A nanobody against a DUF3244 domain-containing protein

The site on this DUF3244 domain-containing protein was a patch of β-strands and adjoining loops, where aromatic and aliphatic side chains lay among polar ones. A binder had to cover the nonpolar surface while compensating any polar group it cut off from water. All structures and binding outcomes described here came from computation, and none was measured.

The target sequence was: MSILSAITIQKKEESNPITLEGDLQAGSIRKGGNDVTAEVQGNVIVVQFHKDVGNLLVLLNNSMCDTVFQMTVNTSEQTQVYIPLSGLPSGMYTITFSNNFGTLNGNFEI

The starting nanobody, numbered sequentially rather than by an antibody scheme, was: QVQLQESGGGLVQAGGSLRLSCAASGTIDSNFYMGWYRQAPGKERELVAGIEYGGSAYYADSVKSRFTISRDNAKNTVYLQMNSLKPEDTAVYYCAAFRQTGNPEEYWGQGTQVTVSS

At the outset, the nanobody's CDR2 lay along target residues V68 to T72, CDR3 met the stretch from Q78 to S86, and CDR1 and the framework added further contacts. Each round altered the baseline, meaning the best design so far, and was judged against it.

Round 1 made the mutation Y58P in CDR2, where the tyrosine had rested against target V68, F69 and Q70. The variant was predicted to bind far better and became the baseline. Proline sat against target T67, F69 and Q70, while binder F98 lost touch with target S86. The compact ring may have fitted this strand more closely, or stiffened the binder's backbone in a useful shape.

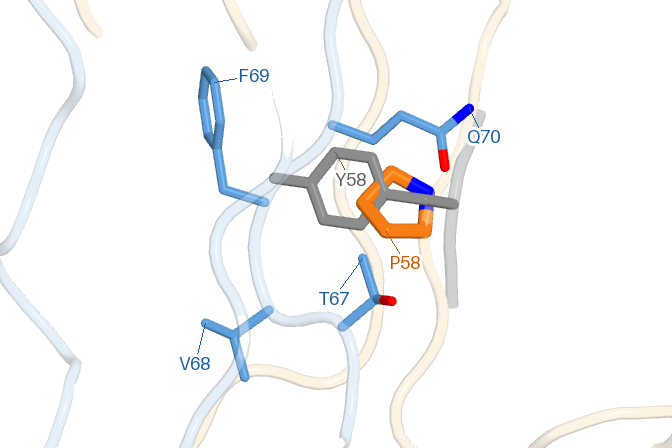
Y58P is shown beside T67, V68, F69 and Q70, with the old side chain gray, the new one orange and target residues blue. These views use one predicted model apiece and draw its polar contacts as dashes; only those that persist from model to model count as bonds in the text.

Round 2 turned to CDR3 with F98G, replacing a phenylalanine that lay against target P84. This design was predicted to bind far worse, and no reliable complex emerged. Aromatic rings pack well against proline, and removing this one probably left a gap and loosened the loop.

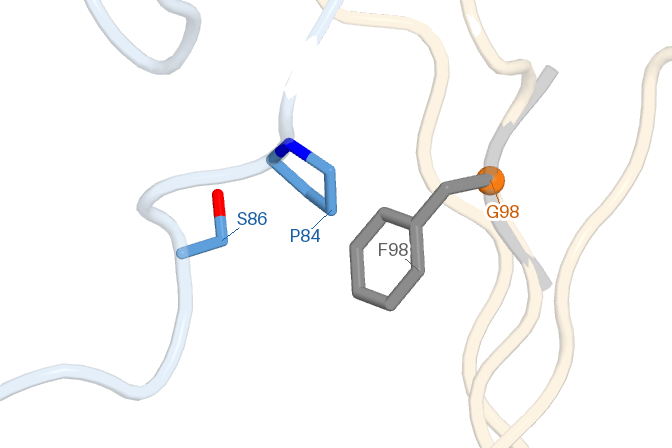
F98G is overlaid on the earlier pose near target P84 and S86.

In round 3, F98Y added a hydroxyl to the same ring over target P84. Predicted binding was much worse, and the nanobody's placement became uncertain. An aromatic ring was apparently not sufficient, perhaps because the hydroxyl lacked room or a hydrogen-bond partner.

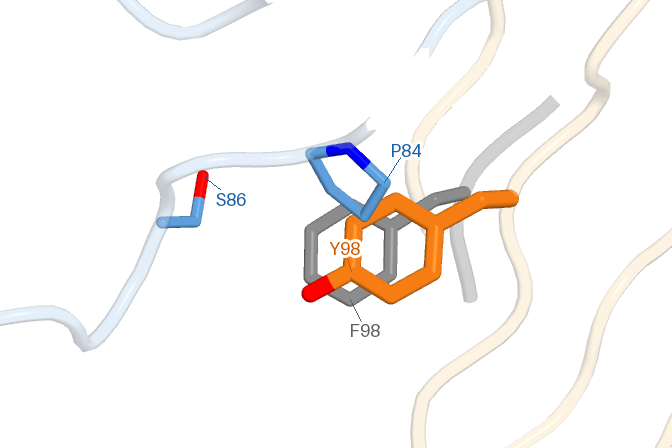
F98Y is shown with target P84 and S86.

Round 4 tried F98W, exchanging the phenyl ring at target P84 for an indole. It too was predicted to bind far worse. There was no dependable structure to inspect, but the larger ring may have exceeded the available space.

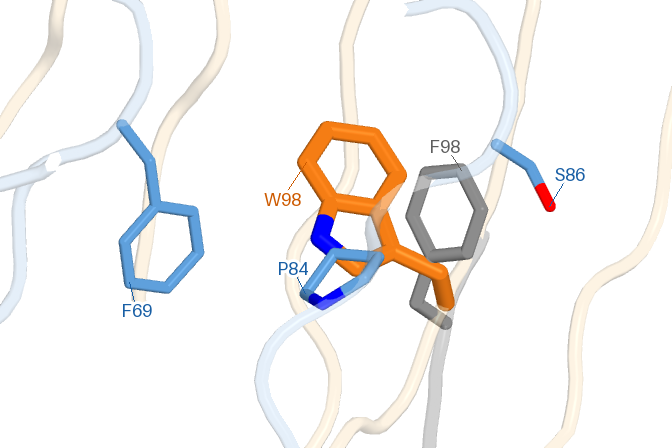
F98W is laid onto the earlier pose beside target F69, P84 and S86.

Round 5 returned to CDR2 with P58R, at the proline touching target T67, F69 and Q70. The arginine variant was predicted to bind much worse and had no well-defined binding mode. A long, flexible, charged side chain presumably gave up whatever fit or rigidity proline had supplied.

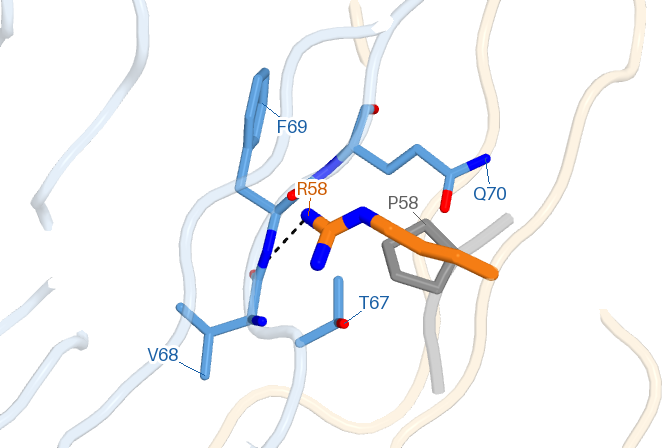
P58R appears alongside target T67, V68, F69 and Q70.

In round 6, P104L replaced a CDR3 proline that leaned on target Y82. The result was a far worse binding prediction. Leucine reached target V44, Y82 and P84, but binder Y37, P58 and Q100 lost their packing against target G87, F69 and M71, respectively. Although some other contacts formed, the local gain seemed to come at the expense of the wider fit.

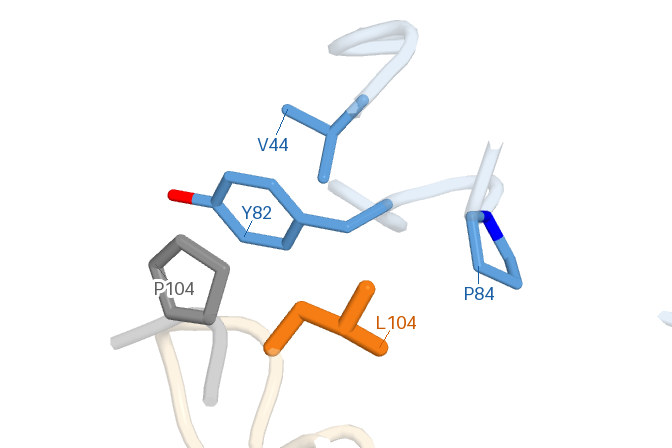
P104L is shown among target V44, Y82 and P84.

Round 7 introduced G102R at a CDR3 glycine whose backbone hydrogen-bonded to target Y82. This nanobody was predicted to bind far worse and could not be placed with confidence. The loop may have needed glycine's small size or its freedom to adopt unusual backbone angles.

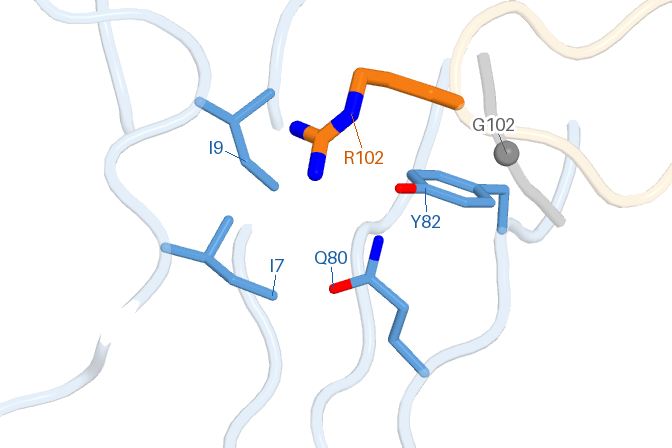
G102R is drawn with target I7, I9, Q80 and Y82.

Round 8 made Y33F in CDR1, removing the hydroxyl from a tyrosine that contacted target F69. Binding was predicted to be much worse. The ring still met F69, but binder D61 and W108 lost contact with target D66 and S86, and binder G102 lost its bond to target Y82. The hydroxyl may have helped position the binder, though no direct contact explained so large an effect.

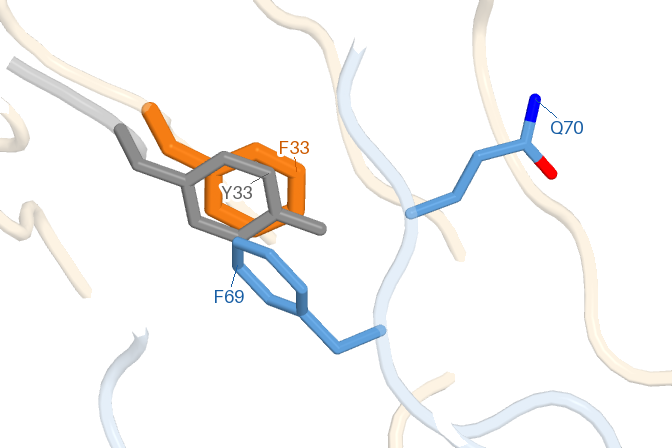
Y33F is shown next to target F69 and Q70.

Round 9 tested T101N in CDR3, where threonine only grazed target Q78, Q80, V81 and Y82. The variant was predicted to bind worse. Asparagine kept these light contacts except that with V81, and binder S56 gained a hydrogen bond to target Q70. Threonine's branched shape and methyl group possibly suited the loop better.

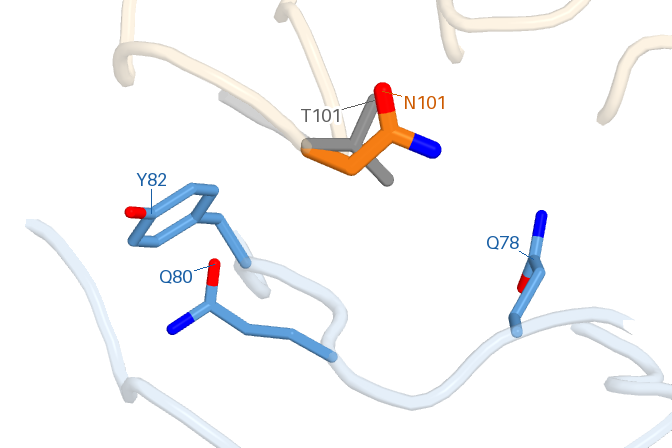
T101N appears near target Q78, Q80 and Y82, with the old binder overlaid on the new pose.

In round 10, E106Q neutralized a CDR3 glutamate that hydrogen-bonded to target S86. The amide version was predicted to bind far worse. Glutamine merely brushed S86, and framework L47 traded its packing against target V68 for a backbone bond to target G87. A carboxylate is the stronger acceptor for a serine hydroxyl, which may have mattered here, though the wider rearrangement could also have been responsible.

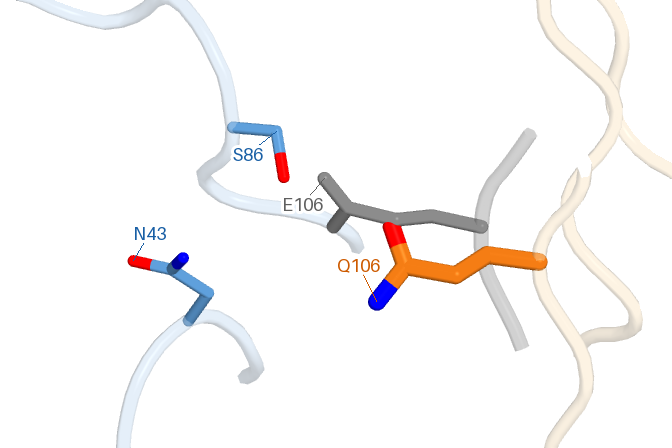
E106Q is shown with target N43 and S86.

Round 11 made F98M, offering target P84 a flexible nonpolar chain in place of the phenyl ring. Predicted binding was far worse, with no trustworthy arrangement of the two proteins. Hydrophobicity alone seemed a poor substitute for a flat, rigid surface.

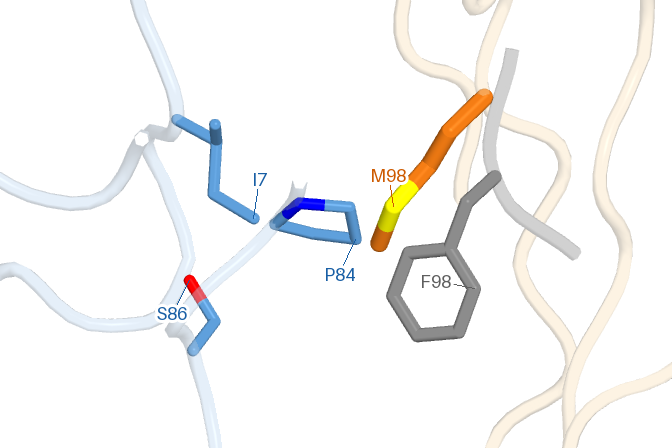
F98M is drawn beside target I7, P84 and S86.

Round 12 introduced Q100M in CDR3. The glutamine had touched target M71 and bonded to the backbone of target Y82 through both its main chain and its side chain. This design was predicted to bind better, so Q100M joined Y58P in the baseline. Methionine kept the main-chain bond and nestled among target F69, M71, Y82, I83 and P84, a largely nonpolar setting that probably suited a thioether better than an amide. Binder G102 lost its bond to target Y82, which suggested that this bond was dispensable.

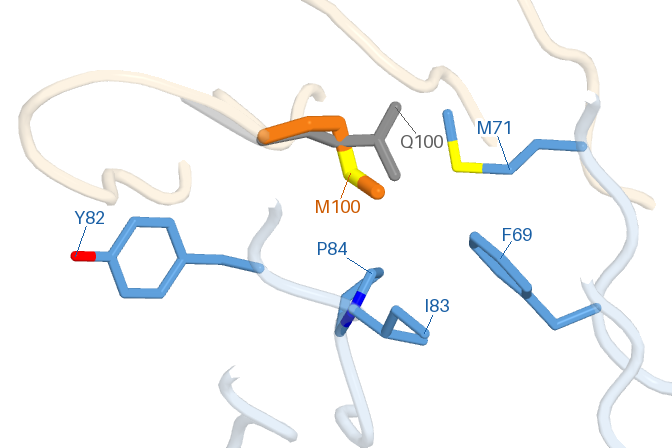
Q100M is shown among target F69, M71, Y82, I83 and P84.

In round 13, F98I put a branched aliphatic side chain where the ring met target P84. It was predicted to bind much worse than the new baseline. The nanobody shifted, bringing its I98 and Y37 against target I3 and pulling L47 and P58 off target V68 and T67. Isoleucine apparently could not reproduce the packing that had held the earlier orientation.

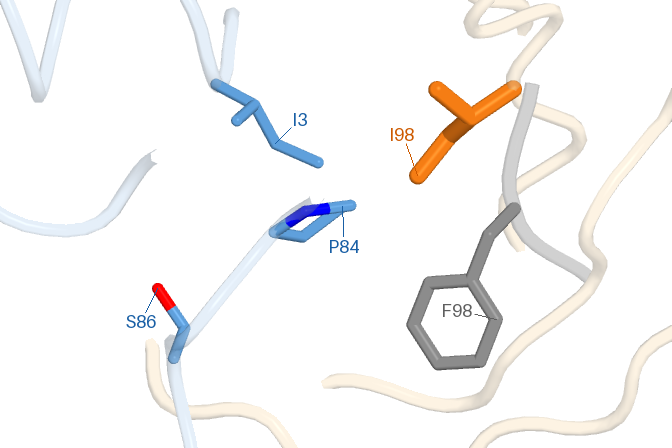
F98I appears with target I3, P84 and S86.

Round 14 combined E52H in CDR2 with M100E. Binder E52 had touched target M71 and bonded to the backbone of T72, while M100 had occupied the nonpolar patch around target M71 and Y82. The pair was predicted to bind far worse. Histidine contacted target F69, Q70 and M71 and bonded to the Q70 backbone, whereas E100 kept only its main-chain bond to Y82. Lost packing at position 100 was a plausible cause, but this round could not separate the two mutations.

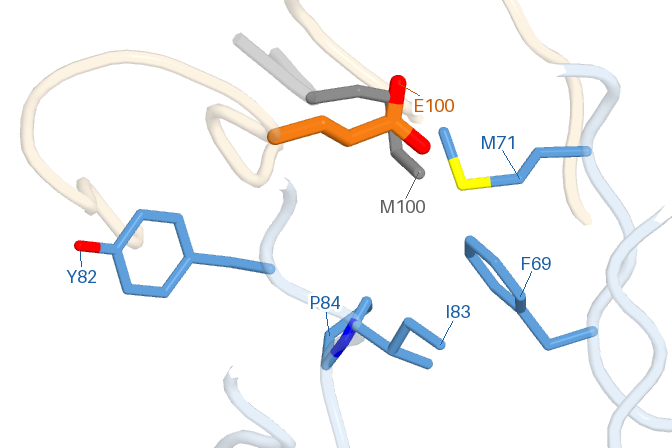
M100E is shown with target F69, M71, Y82, I83 and P84.

Round 15 made M100E alone, at the methionine surrounded by target F69, M71, Y82, I83 and P84. Predicted binding was again far worse, this time without a credible complex. Glutamate was thus enough to do the damage, probably because burying a charge among nonpolar groups is costly. The separate effect of E52H remained unknown.

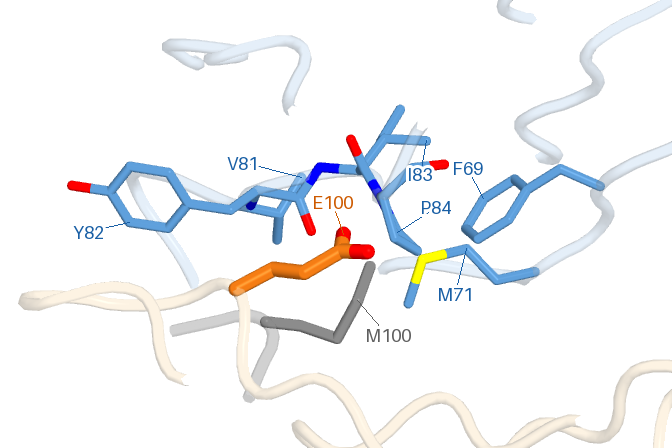
M100E is overlaid on the earlier pose near target F69, M71 and V81 to P84.

Round 16 paired Y33E with M100I, changing the tyrosine against target F69 and the methionine that also reached F69 and its nonpolar neighbors. The double mutant was predicted to bind far worse, and its position on the target was unresolved. Trading an aromatic ring for a carboxylate beside F69 seemed the harsher change chemically, although neither mutation was tested alone.

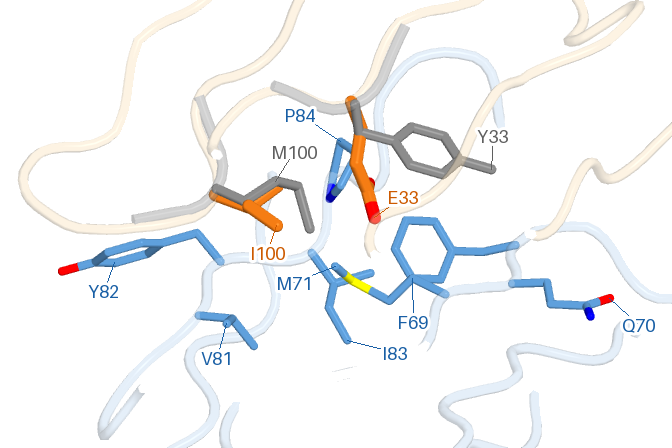
Y33E and M100I are laid onto the earlier pose beside target F69 to M71 and V81 to P84.

In round 17, Y33F and F98M together altered the rings facing target F69 and P84, respectively. This combination was predicted to bind much worse and yielded no reliable structure. Each mutation had been unfavorable alone, and nothing suggested that either compensated for the other.

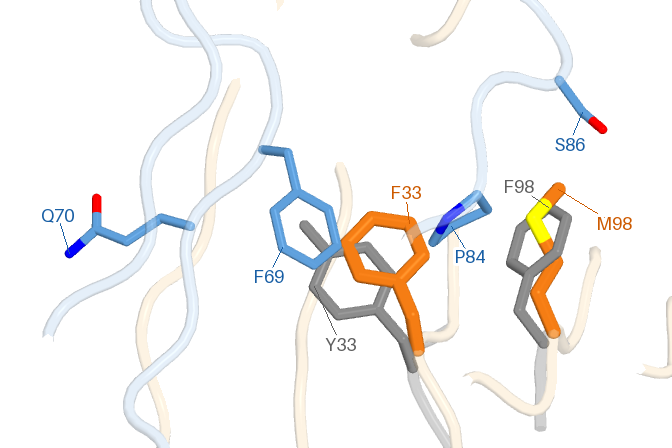
Y33F and F98M are overlaid on the earlier pose with target F69, Q70, P84 and S86.

Round 18 tried E52S, shortening the CDR2 side chain that touched target M71 and bonded to the T72 backbone. The variant was predicted to bind about as well as the baseline and was not carried forward. Serine kept the M71 contact without the hydrogen bond, so that bond probably contributed little on balance.

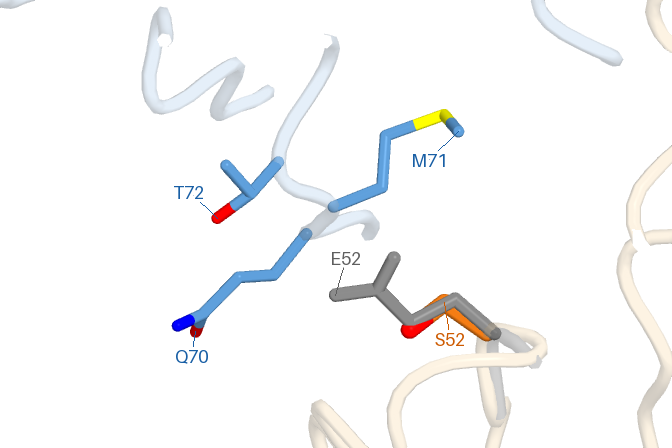
E52S is shown beside target Q70, M71 and T72.

Round 19 combined M100I and P104F in CDR3, where methionine had contacted target F69, M71 and Y82 to P84, and proline had rested on Y82. The design was predicted to bind better and became the baseline. Isoleucine touched target M71 and Y82 and preserved the main-chain bond, while phenylalanine covered target V44 and Y82. Binder Y37, L47 and T101 gained contacts with target S86, L88 and Q78, respectively, although E106 lost its bond to S86. The two new side chains may have fitted well as a pair, but neither could be credited alone. Reaching V44 was unlikely to be the whole explanation, since P104L had done that too.

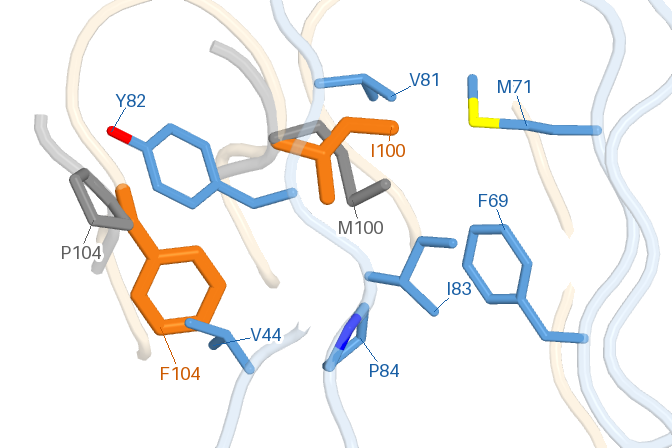
M100I and P104F appear among target V44, F69, M71 and V81 to P84.

The best design overall carried Y58P, Q100I and P104F relative to the starting nanobody, and was predicted to bind far better than it, with a confidently modelled interface.

Its sequence was: QVQLQESGGGLVQAGGSLRLSCAASGTIDSNFYMGWYRQAPGKERELVAGIEYGGSAPYADSVKSRFTISRDNAKNTVYLQMNSLKPEDTAVYYCAAFRITGNFEEYWGQGTQVTVSS

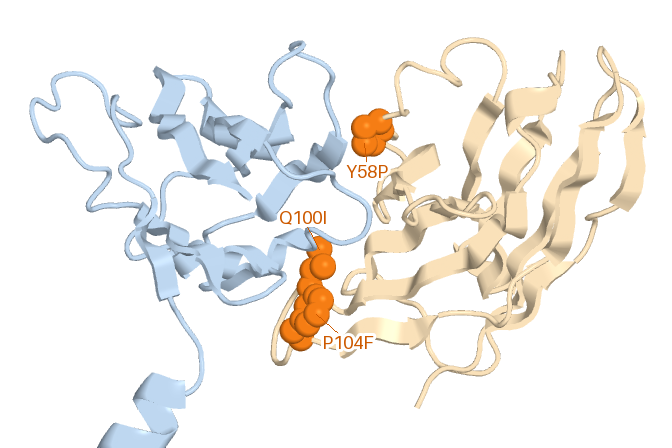
The whole final complex is shown with the target pale blue, the binder pale orange and side chains that differ from the start as orange spheres.

Taken together, the predictions favored closely fitted nonpolar side chains over the target's strands. At binder position 58 they favored proline, lying along target T67 to Q70, over tyrosine or arginine. At 98 they favored phenylalanine against target P84, with glycine, tyrosine, tryptophan, methionine and isoleucine all faring far worse. Position 100 did best with a hydrophobic side chain beside target M71 and a main-chain bond to Y82, supplied either by methionine or by isoleucine accompanied by F104 over target V44 and Y82.

Around that core, the predictions favored keeping binder Y33, hydroxyl included, against target F69, along with T101 and G102 in CDR3. Glutamate was preferred to glutamine at 106, even though its bond to target S86 was absent from the best design, while position 52 tolerated serine. They argued against introducing charge at 58, 100 or 102 and against leucine alone at 104. They also warned against assuming that a conservative swap was harmless, or that more contacts at one residue meant a better interface.